Engineer: The target is ribonuclease VapC from Spirochaetota, possibly just one domain: MKTLYLLDTNIVSEPLKPVPDSRVLERLRRCDGMAAIPSVVWHELLFGVIRLPQGAGQRRLHAYLLEVVAPSLPVLAYDDHAAWVHASFRANLETEGKAQGFADGLIAATALANNLILVTRNTQYFRSIPNLNMENWFEA

The starting nanobody, numbered sequentially along its chain: EVQLVESGGGLVQAGGSLGLSCSASGLISSIFFVGWYRQAPGKQREFVARIFRNGVTEYADTVKGRFTISRDNAKNTVYLQMNSLKPEDTAVYYCSSWSTNFRQYWGQGTLVTVSS

A model of the two together, with the target as the first chain:
């Protein structure tokens, strides 16, 4: 299977919501084996677990990461190629006076470096980044 | 795949109790959580309760303290004990499971009617 999609935190977290968006669930099912997450998203998920008080809630989220996310979604590093891509578009955006959140830049750079479609609920946060292909699985 | 069969629905008077069962078969080892949802006529389906593989439970605010979800692993069955029932609890109750391969399965539903 060839990886085509890079998933943002909101997409990965959706199955745990009490009433998940059915369109997101269907796309996760159909794209099984074709999706990955950036290391920044993995960090956000792990931080979410570690910050919780020890107990049933923390164990539930930890189990989700170990039993669902890790086996199903490869983690893609922010490597030197991603850093080159990131530095390039960040510099261009600065000359145009368009600030970009650094964490969002790490995510976008990972997608661009691997020629992947970024899947996010918040496409507006990435619109200024050139050549970035995006989808919002919360929309039809 | 996973098959889910609900049972235990019926007519009960307000203030009464009723227990629902959800029997699972098929690829049971893939199930990450099992939950109960309900849909009243003309309303959207709403979350009631769910139980995760590790035993953690979650409840909708509208049922906390009145409903209890539990599991019998030997029988591959999840139960919903509903106490202090109100007419507003009247709905078709659906069992649902979520599997580690991102697949969701639904039972056929069982009707619960709470008369005043």
């Amino acid at each position: 299977m060839k990886t085509l999609y890079l998933l943002d935190t909101n997409i990965v977290s959706e199955p745990l919501k009490p009433v998940p968006d059915s369109r997101v669930l269907e796309r996760l099912r159909r794209c099984d084996g074709m999706a990955a997450i950036p290391s920044v998203v993995w960090h956000e998920l792990l931080f979410g677990v570690i910050r919780l008080p020890q107990g049933a809630g923390q164990r539930r989220l930890h189990a989700y990461l170990l039993e669902v996310v890790a086996p199903s979604l490869p983690v893609l590093a922010y490597d030197d190629h991603a850093a080159w891509v990131h530095a390039s578009f960040r510099a261009n955006l600065e000359t145009e006076g368009k600030a970009q959140g650094f964490a969002d830049g790490l995510i976008a750079a990972t997608a661009l470096a691997n020629n992947l479609i970024l899947v996010t609920r918040n496409t507006q946060y990435f619109r200024s980044i050139p050549n970035l292909n995006m989808e919002n699985w919360f929309e039809a | 795949e996973v098959q889910l069969v609900e049972s235990g629905g019926g007519l009960v008077q307000a203030g009464g109790s009723l227990g629902l069962s959800c029997s699972a078969s098929g690829l049971i080892s893939s199930i990450f959580f099992v939950g109960w949802y309900r849909q009243a006529p003309g309303k959207q389906r709403e979350f009631v309760a769910r139980i995760f593989r590790n035993g953690v439970t979650e409840y909708a605010d509208t049922v906390k303290g009145r409903f209890t979800i539990s599991r019998d692993n030997a029988k591959n069955t999840v139960y919903l004990q509903m106490n202090s029932l109100k007419p507003e609890d009247t709905a078709v109750y659906y069992c649902s499971s979520w599997s580690t391969n991102f697949r969701q399965y639904w039972g056929q539903g069982t009707l619960v009617t709470v008369s005043s």

All structures and outcomes here are computed, not measured.

Engineer: The first round pairs N101H and R103L in CDR3. Asn101 grazes target Asp32, and Arg103 lies against the like-charged target Arg29. What happens to binding?

Analyst: It is predicted to suffer. No reliable pose emerges, and neither edit can be singled out.

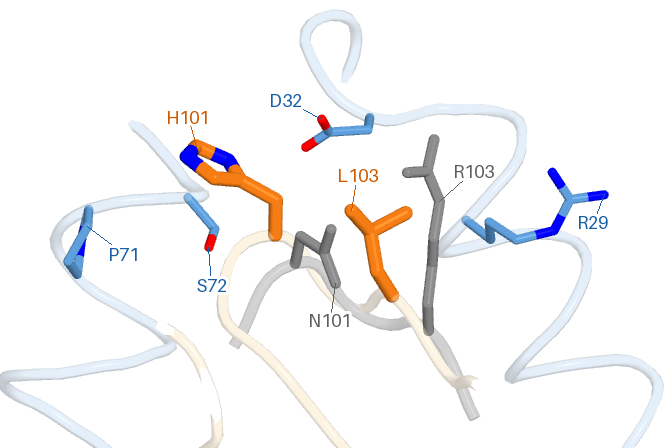
N101H and R103L near target Arg29, Asp32, Pro71 and Ser72, with old side chains gray, new ones orange and target residues blue. Dashes in these pictures mark polar contacts in a single prediction; only those that persist from model to model count as bonds in the text.

Engineer: In CDR2, Arg53 forms a salt bridge with target Glu67, and Val56 rests on target Ala56. Do R53K and V56L weaken or strengthen the association?

Analyst: They weaken it in the prediction, leaving the pose uncertain. Lysine keeps the charge but may lack arginine's reach, though the leucine could also be responsible.

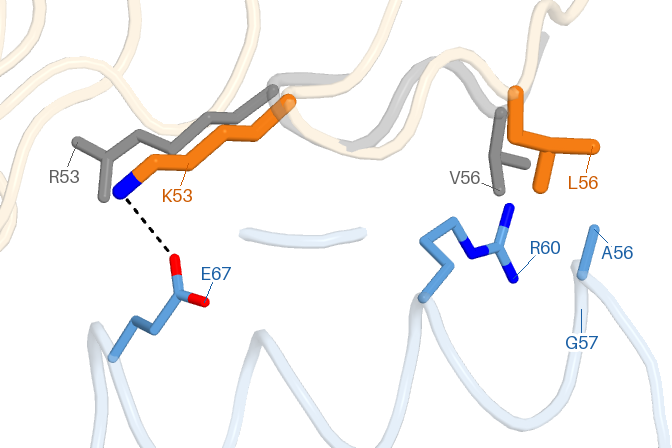
R53K and V56L near target Ala56, Arg60 and Glu67.

Engineer: Would N101W, at that light contact with target Asp32, hurt the grip?

Analyst: Yes, the predicted loss is large. With no trustworthy pose, I can only suspect that tryptophan is too bulky here.

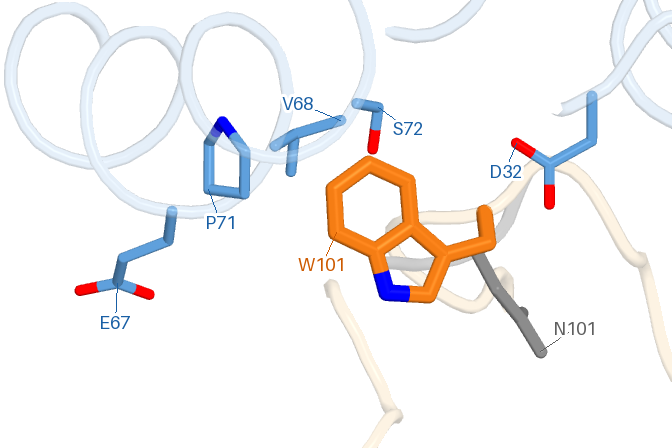
N101W overlaid on the earlier pose, near target Asp32, Pro71 and Ser72.

Engineer: Val56 touches target Ala56, and CDR3's Trp98 packs against target Pro15. Would V56I with W98V be preferred?

Analyst: No, neither design is expected to bind better, so the starting sequence stays. Ile56 also reaches target Arg59 and Arg60. Val98 only brushes Pro15, but binder Phe102 now packs there, perhaps compensating.

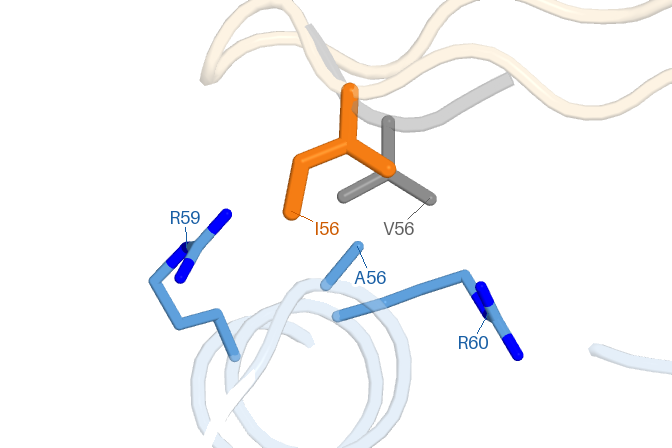
V56I beside target Ala56, Arg59 and Arg60.

Engineer: CDR2's Arg50 hydrogen-bonds to the backbone of target Leu16, close to the positive target Arg60. What does R50I do?

Analyst: It severely impairs predicted binding, and no dependable pose remains. Isoleucine's side chain cannot donate that hydrogen bond, which probably matters more than relieving charge repulsion.

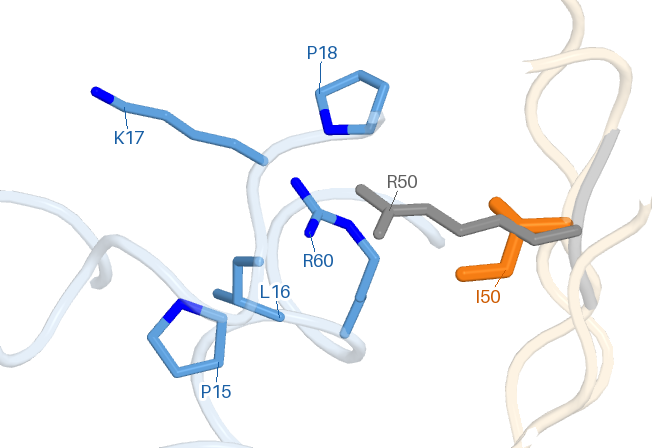
R50I overlaid on the earlier pose, near target Leu16, Pro18 and Arg60.

Engineer: In CDR3, Trp98 sits on target Pro15 and Thr100 on target Val68. Do W98L and T100V weaken or strengthen the association?

Analyst: They greatly strengthen it in the model, giving a new best design so far. Leu98 keeps Pro15, while Val100 skims target Glu67, Val68 and Ser72. Binder Phe102 gains Pro15, Asn101 packs on target Asp32 and makes a backbone hydrogen bond with target Ser72, and Arg103's charge is no longer close to Arg29's. The loop may settle better, but the credit belongs to the pair.

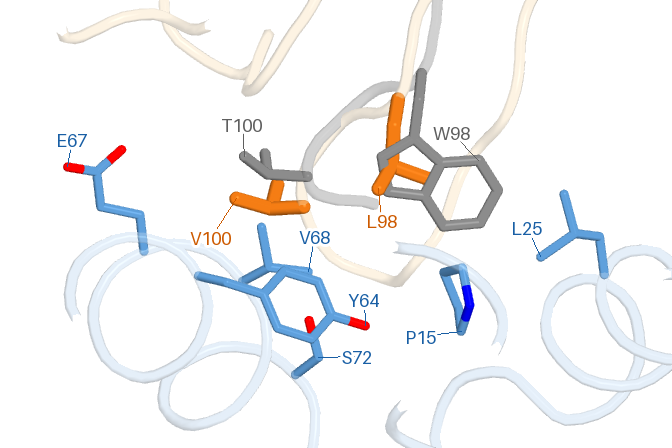
W98L and T100V near target Pro15, Leu25, Val68 and Ser72.

Engineer: Arg103 now packs on target Arg29 and forms a salt bridge with target Asp32. Would R103A hurt the grip?

Analyst: No, it is predicted to improve it, and this becomes the best design so far. Ala103 still touches Arg29, and Val100 settles onto Val68. Yet the bridge, Asn101's new contacts and Leu98's hold on Pro15 all go, so contacts don't readily explain the gain. A small neutral residue may simply suit Arg29 better.

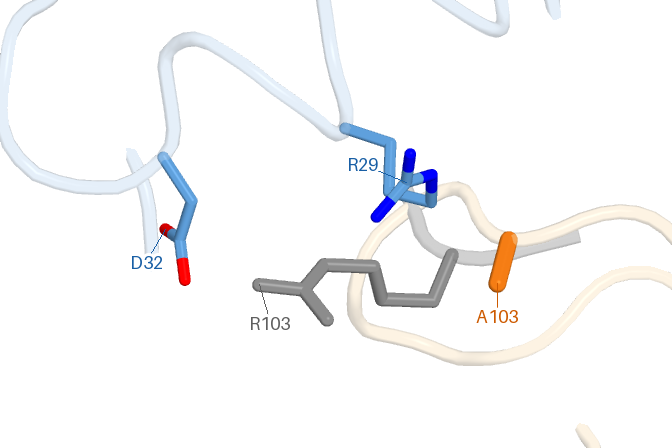
R103A beside target Arg29 and Asp32.

Engineer: Would R50S, replacing the arginine bonded to target Leu16's backbone, be preferred?

Analyst: No, the best design so far is expected to bind far better. Ser50 makes no lasting contact, and framework Tyr37 loses its hydrogen bond to target Pro18's backbone. Serine is polar but probably too short.

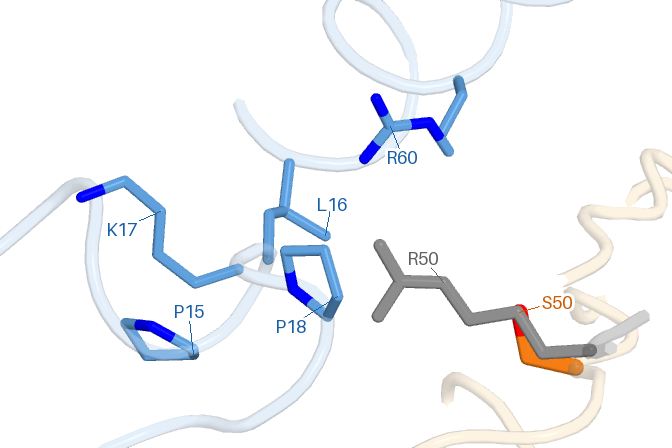
R50S near target Leu16, Pro18 and Arg60.

Engineer: CDR2's Glu58 forms a salt bridge with target Arg60. What does E58D do?

Analyst: Predicted binding is about unchanged, so the edit isn't kept. Aspartate retains the bridge, suggesting that either acid can reach.

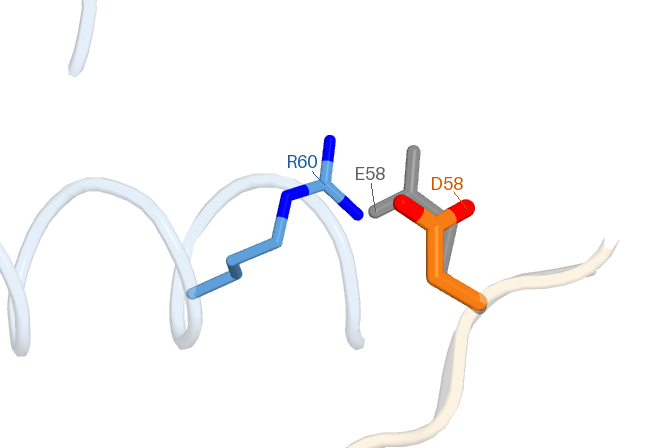
E58D beside target Arg60.

Engineer: Arg50 bonds to target Leu16's backbone, and Leu98 now rests on target Leu25. Do R50K and L98V weaken or strengthen the association?

Analyst: Neither, by the prediction, and they aren't adopted. Lys50 bonds to the backbone of target Lys17 and Pro18 instead, Val98 only grazes Leu25, and binder Gln104 gains a hydrogen bond to target Ser22. A long, positive donor seems to be what position 50 needs.

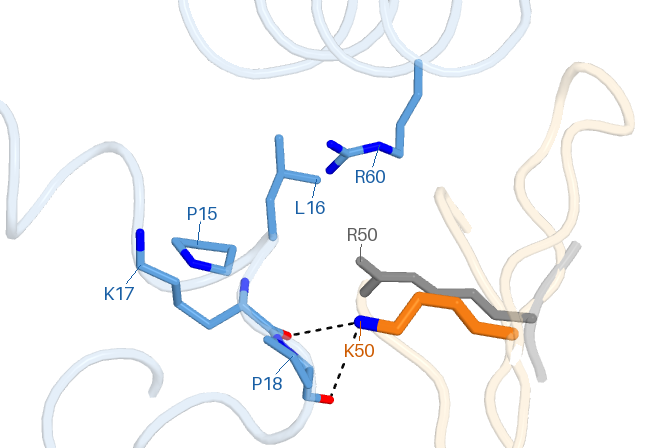
R50K near target Leu16, Lys17 and Pro18.

Engineer: Would E58D with L98V, at the contacts with target Arg60 and Leu25, hurt the grip?

Analyst: No, modelled binding holds steady, and the best design so far stays. The bridge survives, and looser packing on Leu25 apparently costs little.

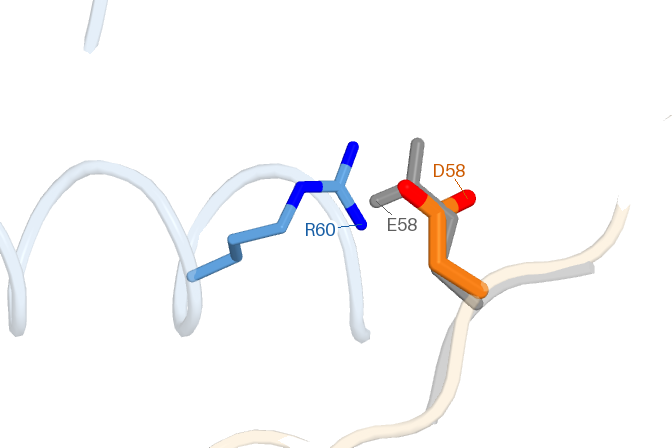
E58D with target Arg60.

Engineer: In CDR2, Phe52 packs on target Leu16 and Arg60, while Asn54 brushes target Arg59 and Ala63. Would F52V with N54L be preferred?

Analyst: No, the pair is predicted to bind far worse. Leu54 packs on Ala63, but Val52 keeps only Arg60, and Val100 slips off Val68. Losing the ring that reaches Leu16 is a plausible cause, though it isn't isolated.

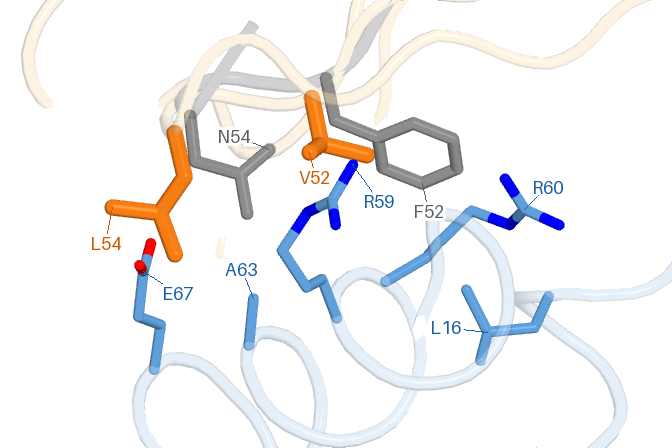
F52V and N54L near target Leu16, Arg59, Arg60 and Ala63.

Engineer: CDR1's Phe32 nestles against target Ala63, Tyr64, Glu67 and Val68, and Arg53 pairs with Glu67. What do F32Y and R53L do?

Analyst: They sharply impair computed binding, with no convincing pose. Leucine cannot form the salt bridge, and tyrosine puts a hydroxyl into a largely nonpolar contact. Either could contribute.

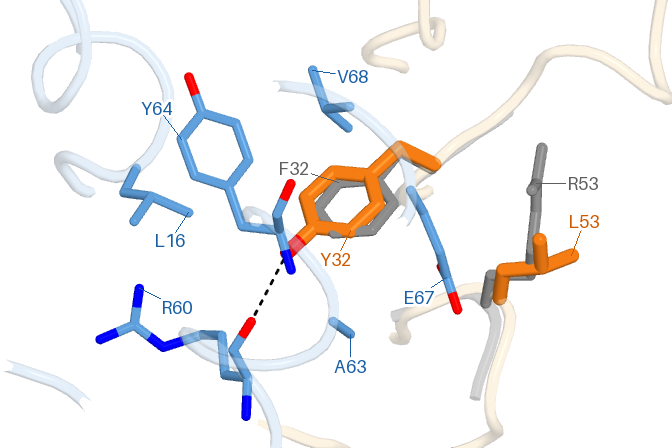
F32Y and R53L near target Ala63, Tyr64, Glu67 and Val68.

Engineer: Does F32Y alone, against that same target helix, weaken or strengthen the association?

Analyst: It greatly weakens the predicted association. Tyr32 hydrogen-bonds to target Arg60's backbone and keeps Tyr64 and Val68, but no longer packs on Ala63 or Glu67. Binder Phe52 also loses Leu16, and Val100 loses Val68. Accommodating the hydroxyl seems to disturb the surrounding fit.

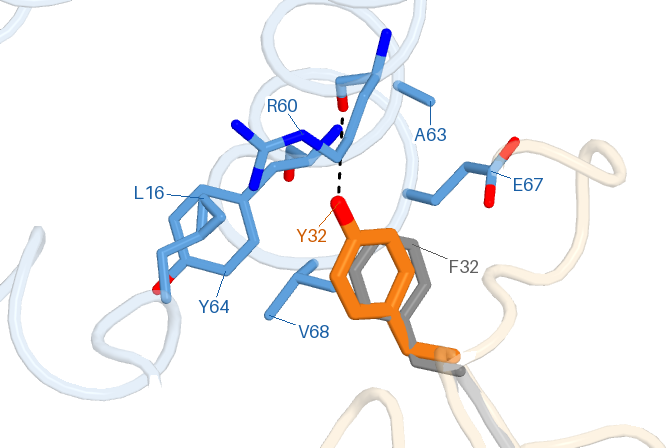
F32Y near target Leu16, Arg60, Tyr64 and Val68.

Engineer: The neighboring Phe33 makes only glancing contact with target Pro15. Would F33A hurt the grip?

Analyst: Yes, badly, according to the prediction. Ala33 has no stable contact, and Leu98 regains Pro15. So little lost contact doesn't explain the drop; the ring may support the binder's own loops.

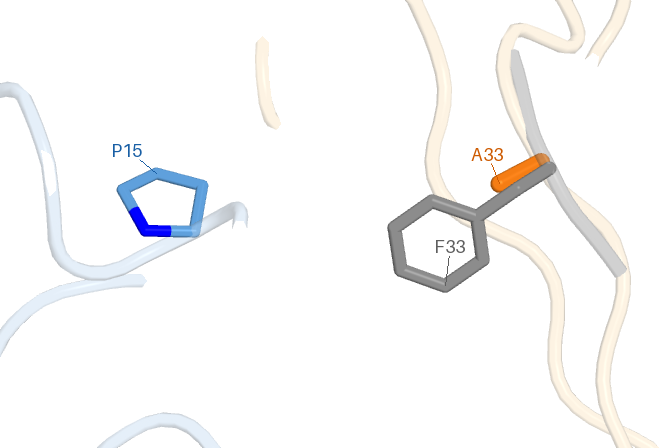
F33A beside target Pro15.

Engineer: Arg53 pairs with target Glu67, and Leu98 touches target Leu25. Would R53L with L98Y be preferred?

Analyst: No, the best design so far should bind far better, and the variant has no reliable pose. The missing bridge is a suspect, although tyrosine might also fit poorly.

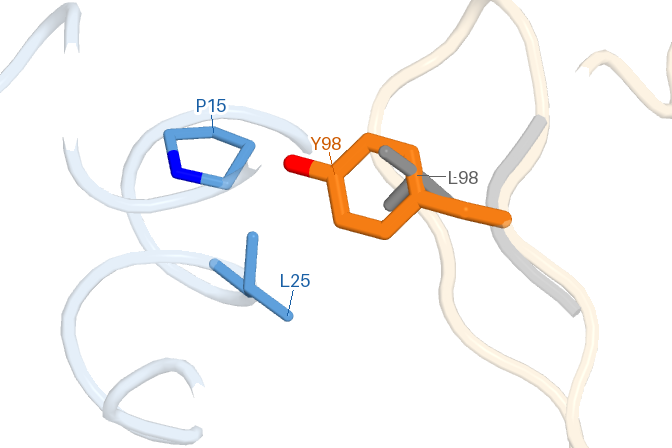
L98Y overlaid on the earlier pose, near target Pro15 and Leu25.

Engineer: What about R53G with F102I? Arg53 holds target Glu67, and Phe102 packs among target Pro15, Leu28, Arg29 and Val68.

Analyst: Predicted binding falls steeply. Gly53 makes no lasting contact, while Ile102 keeps all but Arg29. Every variant replacing Arg53 fares worse, which suggests its bridge matters, but each carries a second edit.

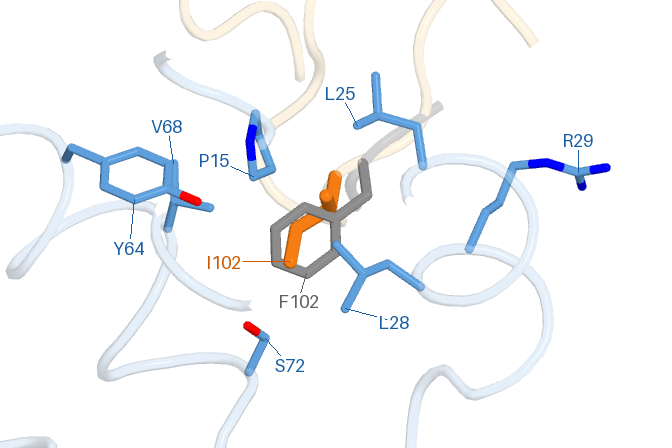
F102I near target Pro15, Leu28, Arg29 and Val68.

Engineer: Which design is best overall?

Analyst: The one carrying W98L, T100V and R103A, predicted with a confident interface to bind far better than the start: EVQLVESGGGLVQAGGSLGLSCSASGLISSIFFVGWYRQAPGKQREFVARIFRNGVTEYADTVKGRFTISRDNAKNTVYLQMNSLKPEDTAVYYCSSLSVNFAQYWGQGTLVTVSS

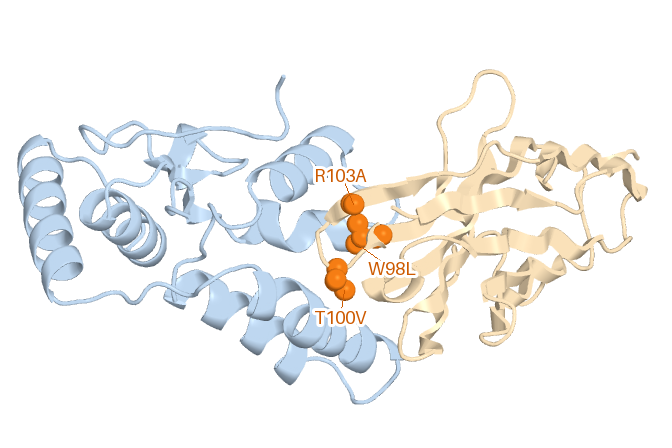
The final complex, with the target pale blue, the binder pale orange and the changed side chains as orange spheres.

Engineer: What does this target want from a binder?

Analyst: The predictions favor nonpolar packing flanked by well-placed charges. Phe32 fits the target helix from Ala63 to Val68, Phe52 spans target Leu16 and Arg60, and Phe102 sits among target Pro15, Leu28, Arg29 and Val68. Framework Tyr37 and Phe47 hold target Pro18, and Phe33 matters despite its slight contact.

Binder position 50 does best with arginine, or apparently lysine, bonding to the target backbone. Either acid at 58 serves for target Arg60, and arginine at 53 looks safest opposite target Glu67. In CDR3, the predictions favor leucine or valine at 98 together with valine at 100, and alanine at 103.

They disfavor tyrosine at 32, alanine at 33, isoleucine or serine at 50 and tryptophan at 101, and less certainly, shrinking Phe52 or replacing Arg53.